The target is a bacterial HypC/HybG/HupF family hydrogenase formation chaperone.

Target sequence: MCLAVPMRLIKFEGVNGIAEIDGVKRNVNLSFIENPEIGDYLIIHAGFAIQKLDEKEAMENIRLIKEMWEMQ

Starting antibody Fv, numbered sequentially along each chain: VH: QVQLVQSGAEVKKPGSSVKVSCKASGYTFSTSVISWVRQAPGQGLEYLGIIFIILDTLNYNEKFKGRVTITADKSTSTAYMELSSLRSEDTAVYYCARPEEDDEDYSLGLYVWGQGTMVTVSS VL: DVVMTQSPLSLPVTLGQPASISCRSSQSVQDFDGTSQLYWFQQRPGQSPRRLIYKASNRDSGVPDRFSGSGSGTDFTLKISRVEAEDVGVYYCMQDFDLPITFGQGTKLEIK

This is the structural model for those sequences.
Amino acid sequence: MCLAVPMRLIKFEGVNGIAEIDGVKRNVNLSFIENPEIGDYLIIHAGFAIQKLDEKEAMENIRLIKEMWEMQ
Amino acid sequence: QVQLVQSGAEVKKPGSSVKVSCKASGYTFSTSVISWVRQAPGQGLEYLGIIFIILDTLNYNEKFKGRVTITADKSTSTAYMELSSLRSEDTAVYYCARPEEDDEDYSLGLYVWGQGTMVTVSS
Amino acid sequence: DVVMTQSPLSLPVTLGQPASISCRSSQSVQDFDGTSQLYWFQQRPGQSPRRLIYKASNRDSGVPDRFSGSGSGTDFTLKISRVEAEDVGVYYCMQDFDLPITFGQGTKLEIK
């Protein structure tokens, strides 16, 4: 698992998307995502969505990242 | 200081393959993004492909479909581009390039460039 | 693929005079926040390309302030307010909004 927080796709047009986690929004490029759908959880790096996670994977990823923050 | 140092010039025969290396220093390689671009003599710049090293996510220019292979070796901080079935029109300078380290917006940027590797394809 | 078209392709300029290079994209390269994914590079003879401008209008560190970029969406301009001898080379625009990355054909700047 990478250190990037998964973000949920809330809007897109072609390869141009917006993803969100906890009210924070980011532009995202979807060139690597086949058949993107609103609600997809995405690993974002350098502004590109490079992996789509299912909801179970995304929640686990989010939990692990929050634990790392508490240890910091 | 961030640097990309490429392997030396090569002379190849048509039908063979070439593998160009791009060694990174001065930053964290495992989370880096490396693009490959070439330039034929007297011509413009042409994108070959890109690797997002963190998850080995790849994109190749469809023009070169099946002939370009991009890999990375985290243990040596080195990216590689291999071009197979070489033709005379593949004679070019091959560059690796990467974005600026702290650019968080989606930008592949091509800020740091290697010195280039001349590949000559002739019989 | 996004096609990037530069004009002019050859640009002879008198030292100390301004120069202007146009770049047009076949589709918008502007993301939802209004930022255009457009870049300008300089390639001096025998050298690797050097990035001058990122995201249409932002000068990279160490780039002289006589270089400026402008435009949005599909129409972009690189300007050099006063051309110097060291500015000789080929200038490229580039987009990374949609893969594959594509470049303009290049504009060769020469001192006449």

Structures and binding effects here are all computed rather than measured, so read them as predictions.

## Mutant 1: light F32A and F97S

With light F32A and F97S, predicted affinity is lower than the starting design's. Light F32 normally lies against target K11, F12 and N16 through I18, while light F97 touches target N16 and makes a backbone hydrogen bond to N29. The mutant has no reliable pose, so lost aromatic packing is only a plausible explanation. The starting design remains the parent.

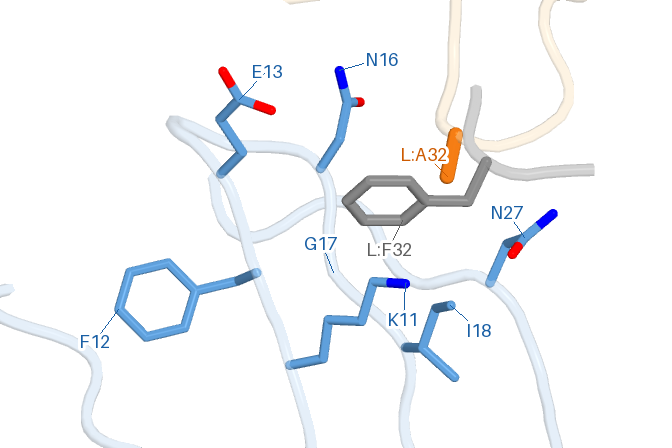
Light F32A by target K11 through E13 and N16 through I18, with the old side chain gray, the new one orange and target residues blue. Here and below, any dashes link polar atoms that lie close in one sampled model; the discussion ignores those that don't recur across predictions.

## Mutant 2: heavy S107G and light D98L

The model suggests that heavy S107G with light D98L enhances recognition. Heavy G107 only grazes target A46, where serine had a backbone hydrogen bond. Light L98 keeps the contact with target V15, and light F32 now reaches target E13. Leucine should suit a nonpolar valine better than charged aspartate does, though either change could be responsible. Both carry forward.

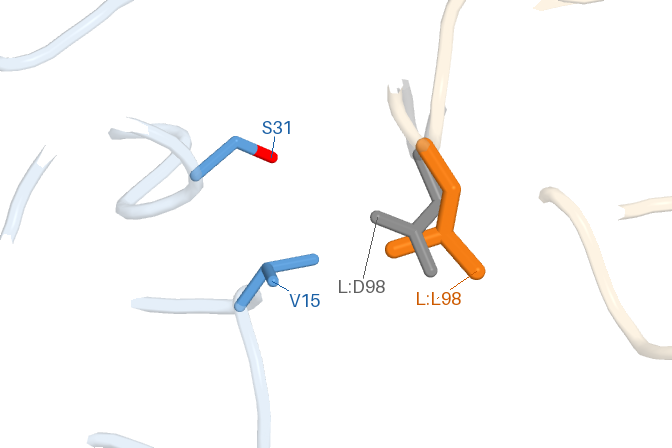
Light D98L with target V15 and S31.

## Mutant 3: heavy I54F and T57S

Checked in silico, heavy I54F with T57S looks like a major downgrade. In the parent's CDR-H2, I54 rests on target H45, and T57 on target F32 and I50. Phenylalanine may crowd the first site while serine removes a methyl group from the second, but there is no trustworthy pose to confirm either idea. Both are dropped.

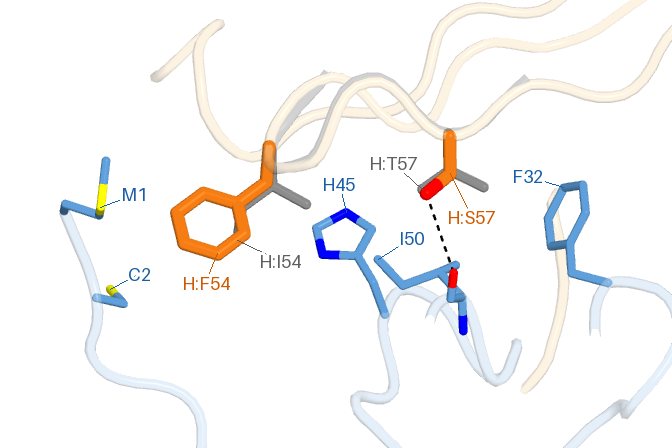
Heavy I54F and T57S with target F32, H45 and I50.

## Mutant 4: heavy L55R and light L98Y

Placed in the parent, heavy L55R and light L98Y seem inconsequential for predicted binding. Heavy R55 still packs against target I43 and I50, presumably through its aliphatic stem, and hydrogen bonds to Q51, which leucine simply touched. Light Y98 stays on target V15, while light L99 loses target F48. The gain and loss may cancel, and the parent stays.

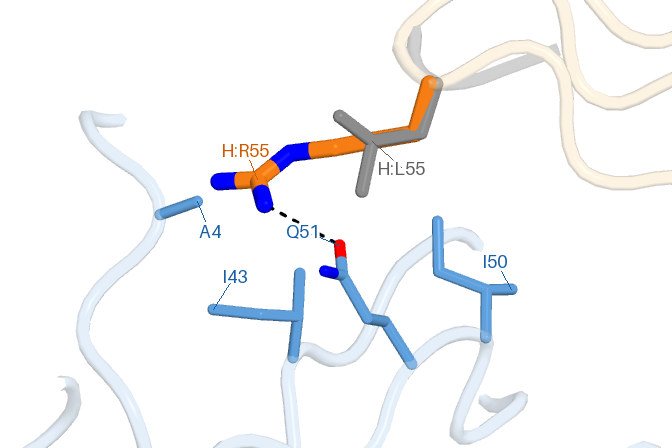
Heavy L55R with target I43, I50 and Q51.

## Mutant 5: light L98F

For light L98F, predicted affinity is similar to the parent's. Phenylalanine covers target V15 as leucine does, and light L99 again loses target F48. A ring apparently fits here without adding anything on its own, so the parent keeps leucine.

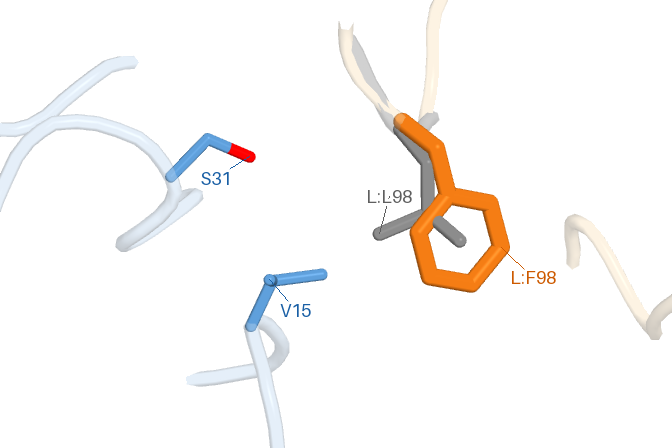
Light L98F beside target V15 and S31.

## Mutant 6: heavy L108M and light F97S

Modeling suggests that heavy L108M with light F97S hinders recognition. The parent has heavy L108 against target F48, and light F97 against target V15 and N16. No dependable pose emerges for the mutant. Light F97S also appears in mutant 1, which casts suspicion on losing the ring, but the more flexible methionine could contribute. Neither is kept.

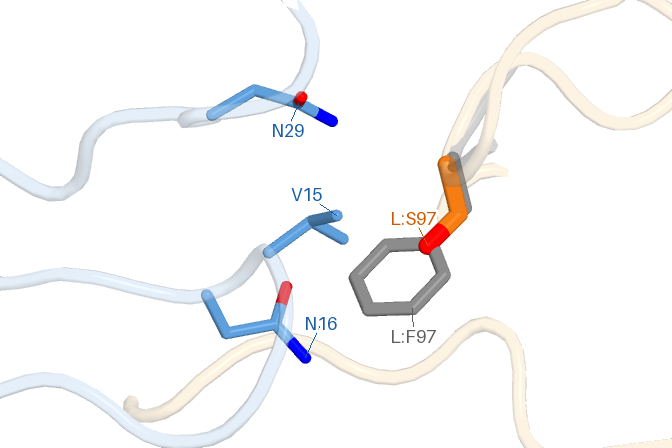
Light F97S with target V15, N16 and N29.

## Mutant 7: heavy T57I and light F32R

In silico, heavy T57I plus light F32R looks like a large step down. Heavy T57 normally meets target F32 and I50, and light F32 spreads across target K11 through E13 and N16 through I18. Arginine may be a poor substitute for that ring, especially near the positive target K11. The mutant's pose is uncertain, though, and the isoleucine may share the blame. The parent stands.

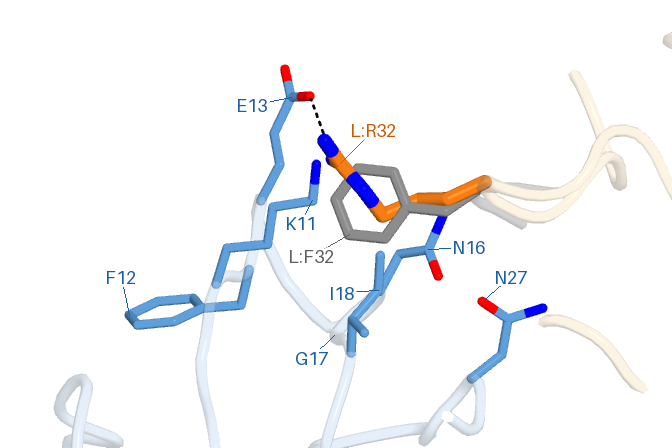
Light F32R by target K11 through E13 and N16 through I18.

## Mutant 8: light D31E and L98F

Added to the parent, light D31E and L98F appear favorable to predicted binding. Light D31 hardly reaches target N16 and N27, whereas glutamate, one methylene longer, packs against N27 and hydrogen bonds to it. Light F98 holds target V15, light Q30 gains a backbone hydrogen bond to target N16, and heavy T31 picks up target C2.

Since L98F alone is neutral in the same parent, D31E probably drives the gain, though the two may cooperate. This mutant becomes the parent.

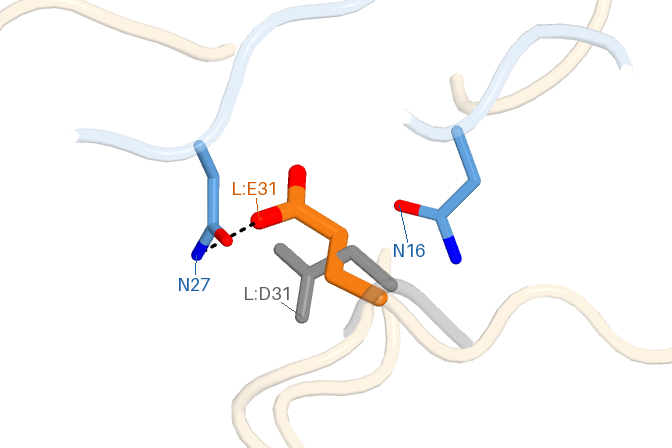
Light D31E with target N16 and N27.

## Mutant 9: heavy I54F and T57L

Heavy I54F with T57L gives lower predicted affinity than the parent. Heavy L57 retains target F32 and I50, but heavy F54 leaves target H45 for M1 and C2. Heavy T31 also loses target C2, and light F97 loses target V15. Taken with mutant 3, this hints that a ring fits poorly at heavy 54, although heavy 57 changes in both cases. The pair is discarded.

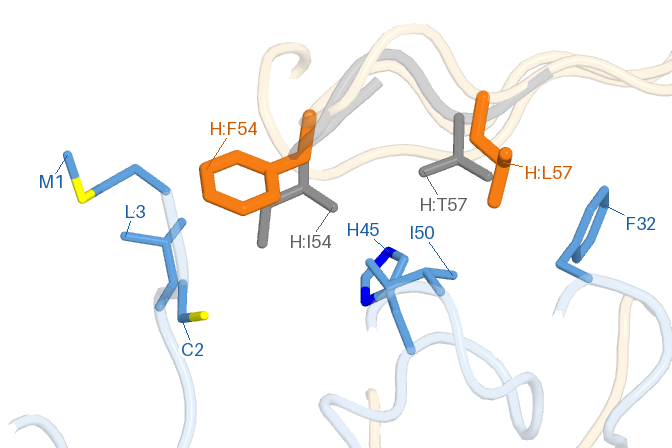
Heavy I54F and T57L with target M1, C2, F32, H45 and I50.

## Mutant 10: light Q30Y and L99N

The model indicates that light Q30Y with L99N impairs recognition. Light Y30 keeps the backbone hydrogen bond to target N16. Light N99 still touches target S31 and F32 but loses F48, perhaps because a polar amide suits that aromatic patch poorly. Despite some new packing elsewhere, the hydrogen bonds from light E31 to target N27 and from heavy G107 to target A46 disappear. Neither change carries forward.

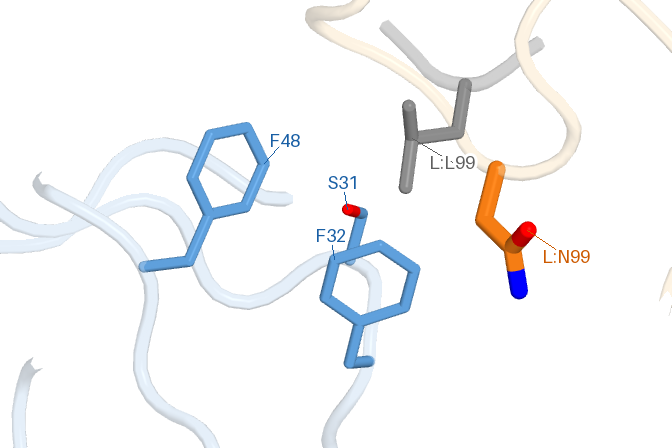
Light L99N with target S31, F32 and F48.

## Mutant 11: heavy G107T and L110H

Computationally, heavy G107T with L110H looks like a wash. In this parent, heavy G107 makes a backbone hydrogen bond to target A46. Threonine only brushes A46, but a new backbone bond between heavy Y106 and target G47 may compensate. Heavy 110 has no stable target contact as either residue. The parent is unchanged.

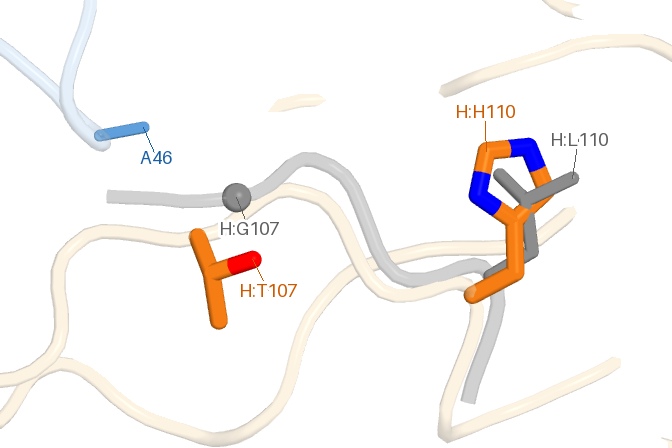
Heavy G107T and L110H with target A46.

## Mutant 12: heavy Y106K

Heavy Y106K seems to make little difference to predicted binding. Tyrosine lies against target G47, whereas lysine finds no lasting partner. Heavy G107 loses its bond to target A46, while heavy E104 gains packing there. The ring apparently contributes little in this parent, but lysine offers no advantage and is not kept.

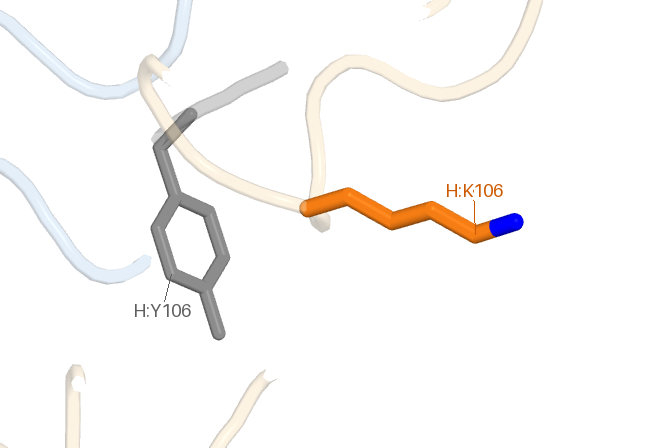
Heavy Y106K, with the old binder overlaid on the new pose and no target residue near enough to draw.

## Mutant 13: light E31Y

With light E31Y, predicted affinity is far higher than the parent's. Glutamate's hydrogen bond to target N27 is gone, but tyrosine lies along target N27, V28 and N29. Heavy Y106 gains packing and a hydrogen bond with target R26, and light F32 regains target E13, although light D33 stops packing against N27.

This single change earns the credit. A broad ring over the strand is probably worth more than one polar bond, and it avoids the cost of partly burying a charge. This is the new parent.

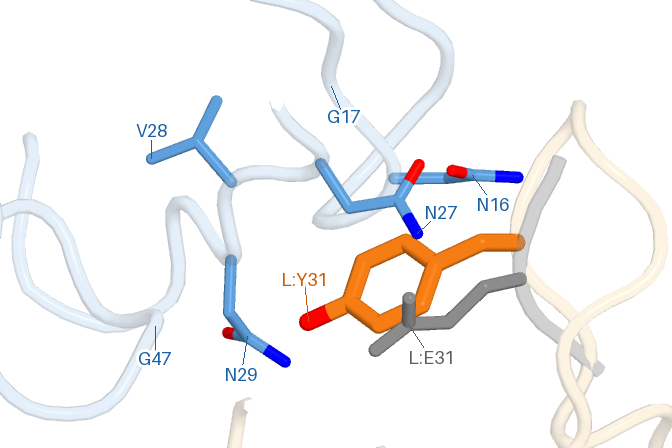
Light E31Y with target N27, V28 and N29.

## Mutant 14: light Y31N and T35I

Modeling suggests that light Y31N with T35I severely hinders recognition. Light N31 retains only target N27, and light I35 lacks threonine's faint contact with that residue. Heavy Y106 also lets go of target R26 and G47. This fits the idea that light Y31 both covers the strand and helps position CDR-H3, though T35I may add to the loss. Both are rejected.

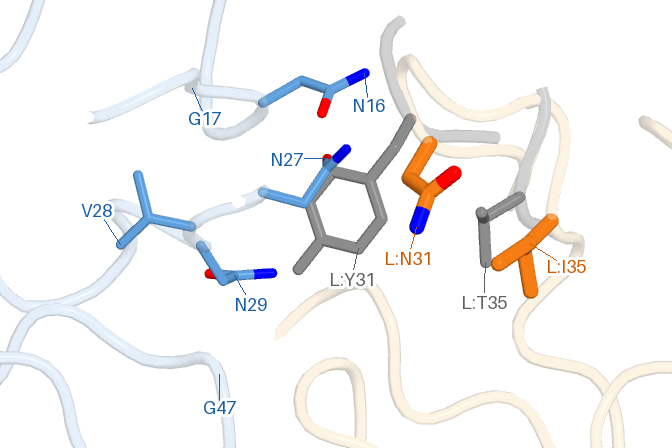
Light Y31N and T35I with target N27, V28, N29 and G47.

## Mutant 15: heavy V33Q and light T35Q

Checked in silico, heavy V33Q with light T35Q comes out about even. Heavy 33 only skims target H45 and A46 either way. Light Q35 turns a marginal contact with target N27 into a hydrogen bond, possibly offset by lost bonds from heavy T31 to target H45 and from heavy Y106 to target R26. The parent is retained.

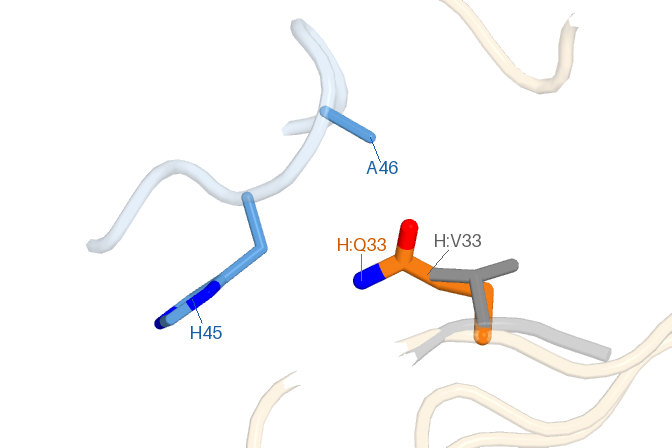
Heavy V33Q with target H45 and A46.

## What the predictions favor

Mutant 13 is the best overall, with a confidently modeled interface and far better predicted binding than the start. Its net changes are heavy S107G, light D31Y and light D98F.

Final design: VH: QVQLVQSGAEVKKPGSSVKVSCKASGYTFSTSVISWVRQAPGQGLEYLGIIFIILDTLNYNEKFKGRVTITADKSTSTAYMELSSLRSEDTAVYYCARPEEDDEDYGLGLYVWGQGTMVTVSS VL: DVVMTQSPLSLPVTLGQPASISCRSSQSVQYFDGTSQLYWFQQRPGQSPRRLIYKASNRDSGVPDRFSGSGSGTDFTLKISRVEAEDVGVYYCMQDFFLPITFGQGTKLEIK

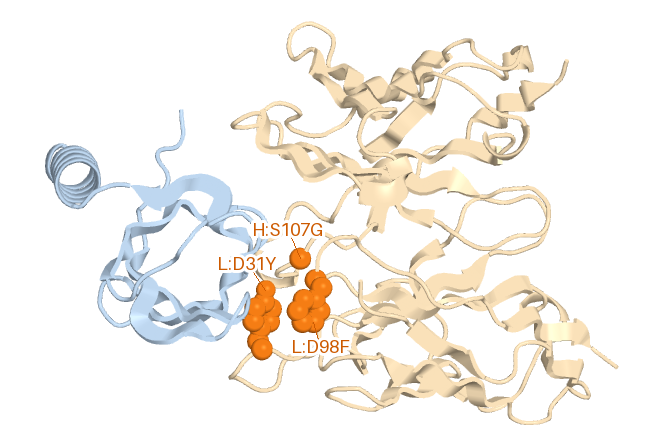
The whole final complex, with the target pale blue, the binder pale orange and side chains that differ from the start as orange spheres.

The predictions favor light chain aromatics laid across the target's strands. The clearest case is tyrosine at light 31, over target N27 through N29. Phenylalanines at light 32 and 97, around target N16, also look worth keeping, although that evidence comes from paired changes. At light 98, leucine and aromatic rings serve about equally against target V15.

The target's hydrophobic F32, F48 and I50 patch and nearby H45 are covered by heavy F52, I54, L55, T57 and L108, plus light L99. The model favors keeping this mostly nonpolar surface, including isoleucine at heavy 54, threonine at heavy 57 and leucine at light 99. Heavy 55 appears to tolerate a long charged residue that preserves the packing, and heavy 107 meets the target through its backbone.

On these predictions, avoid swapping the rings at light 31, 32 and 97 for small or charged residues, adding bulk at heavy 54, or making light 99 polar. An extra hydrogen bond need not improve predicted binding when other contacts slip as it forms.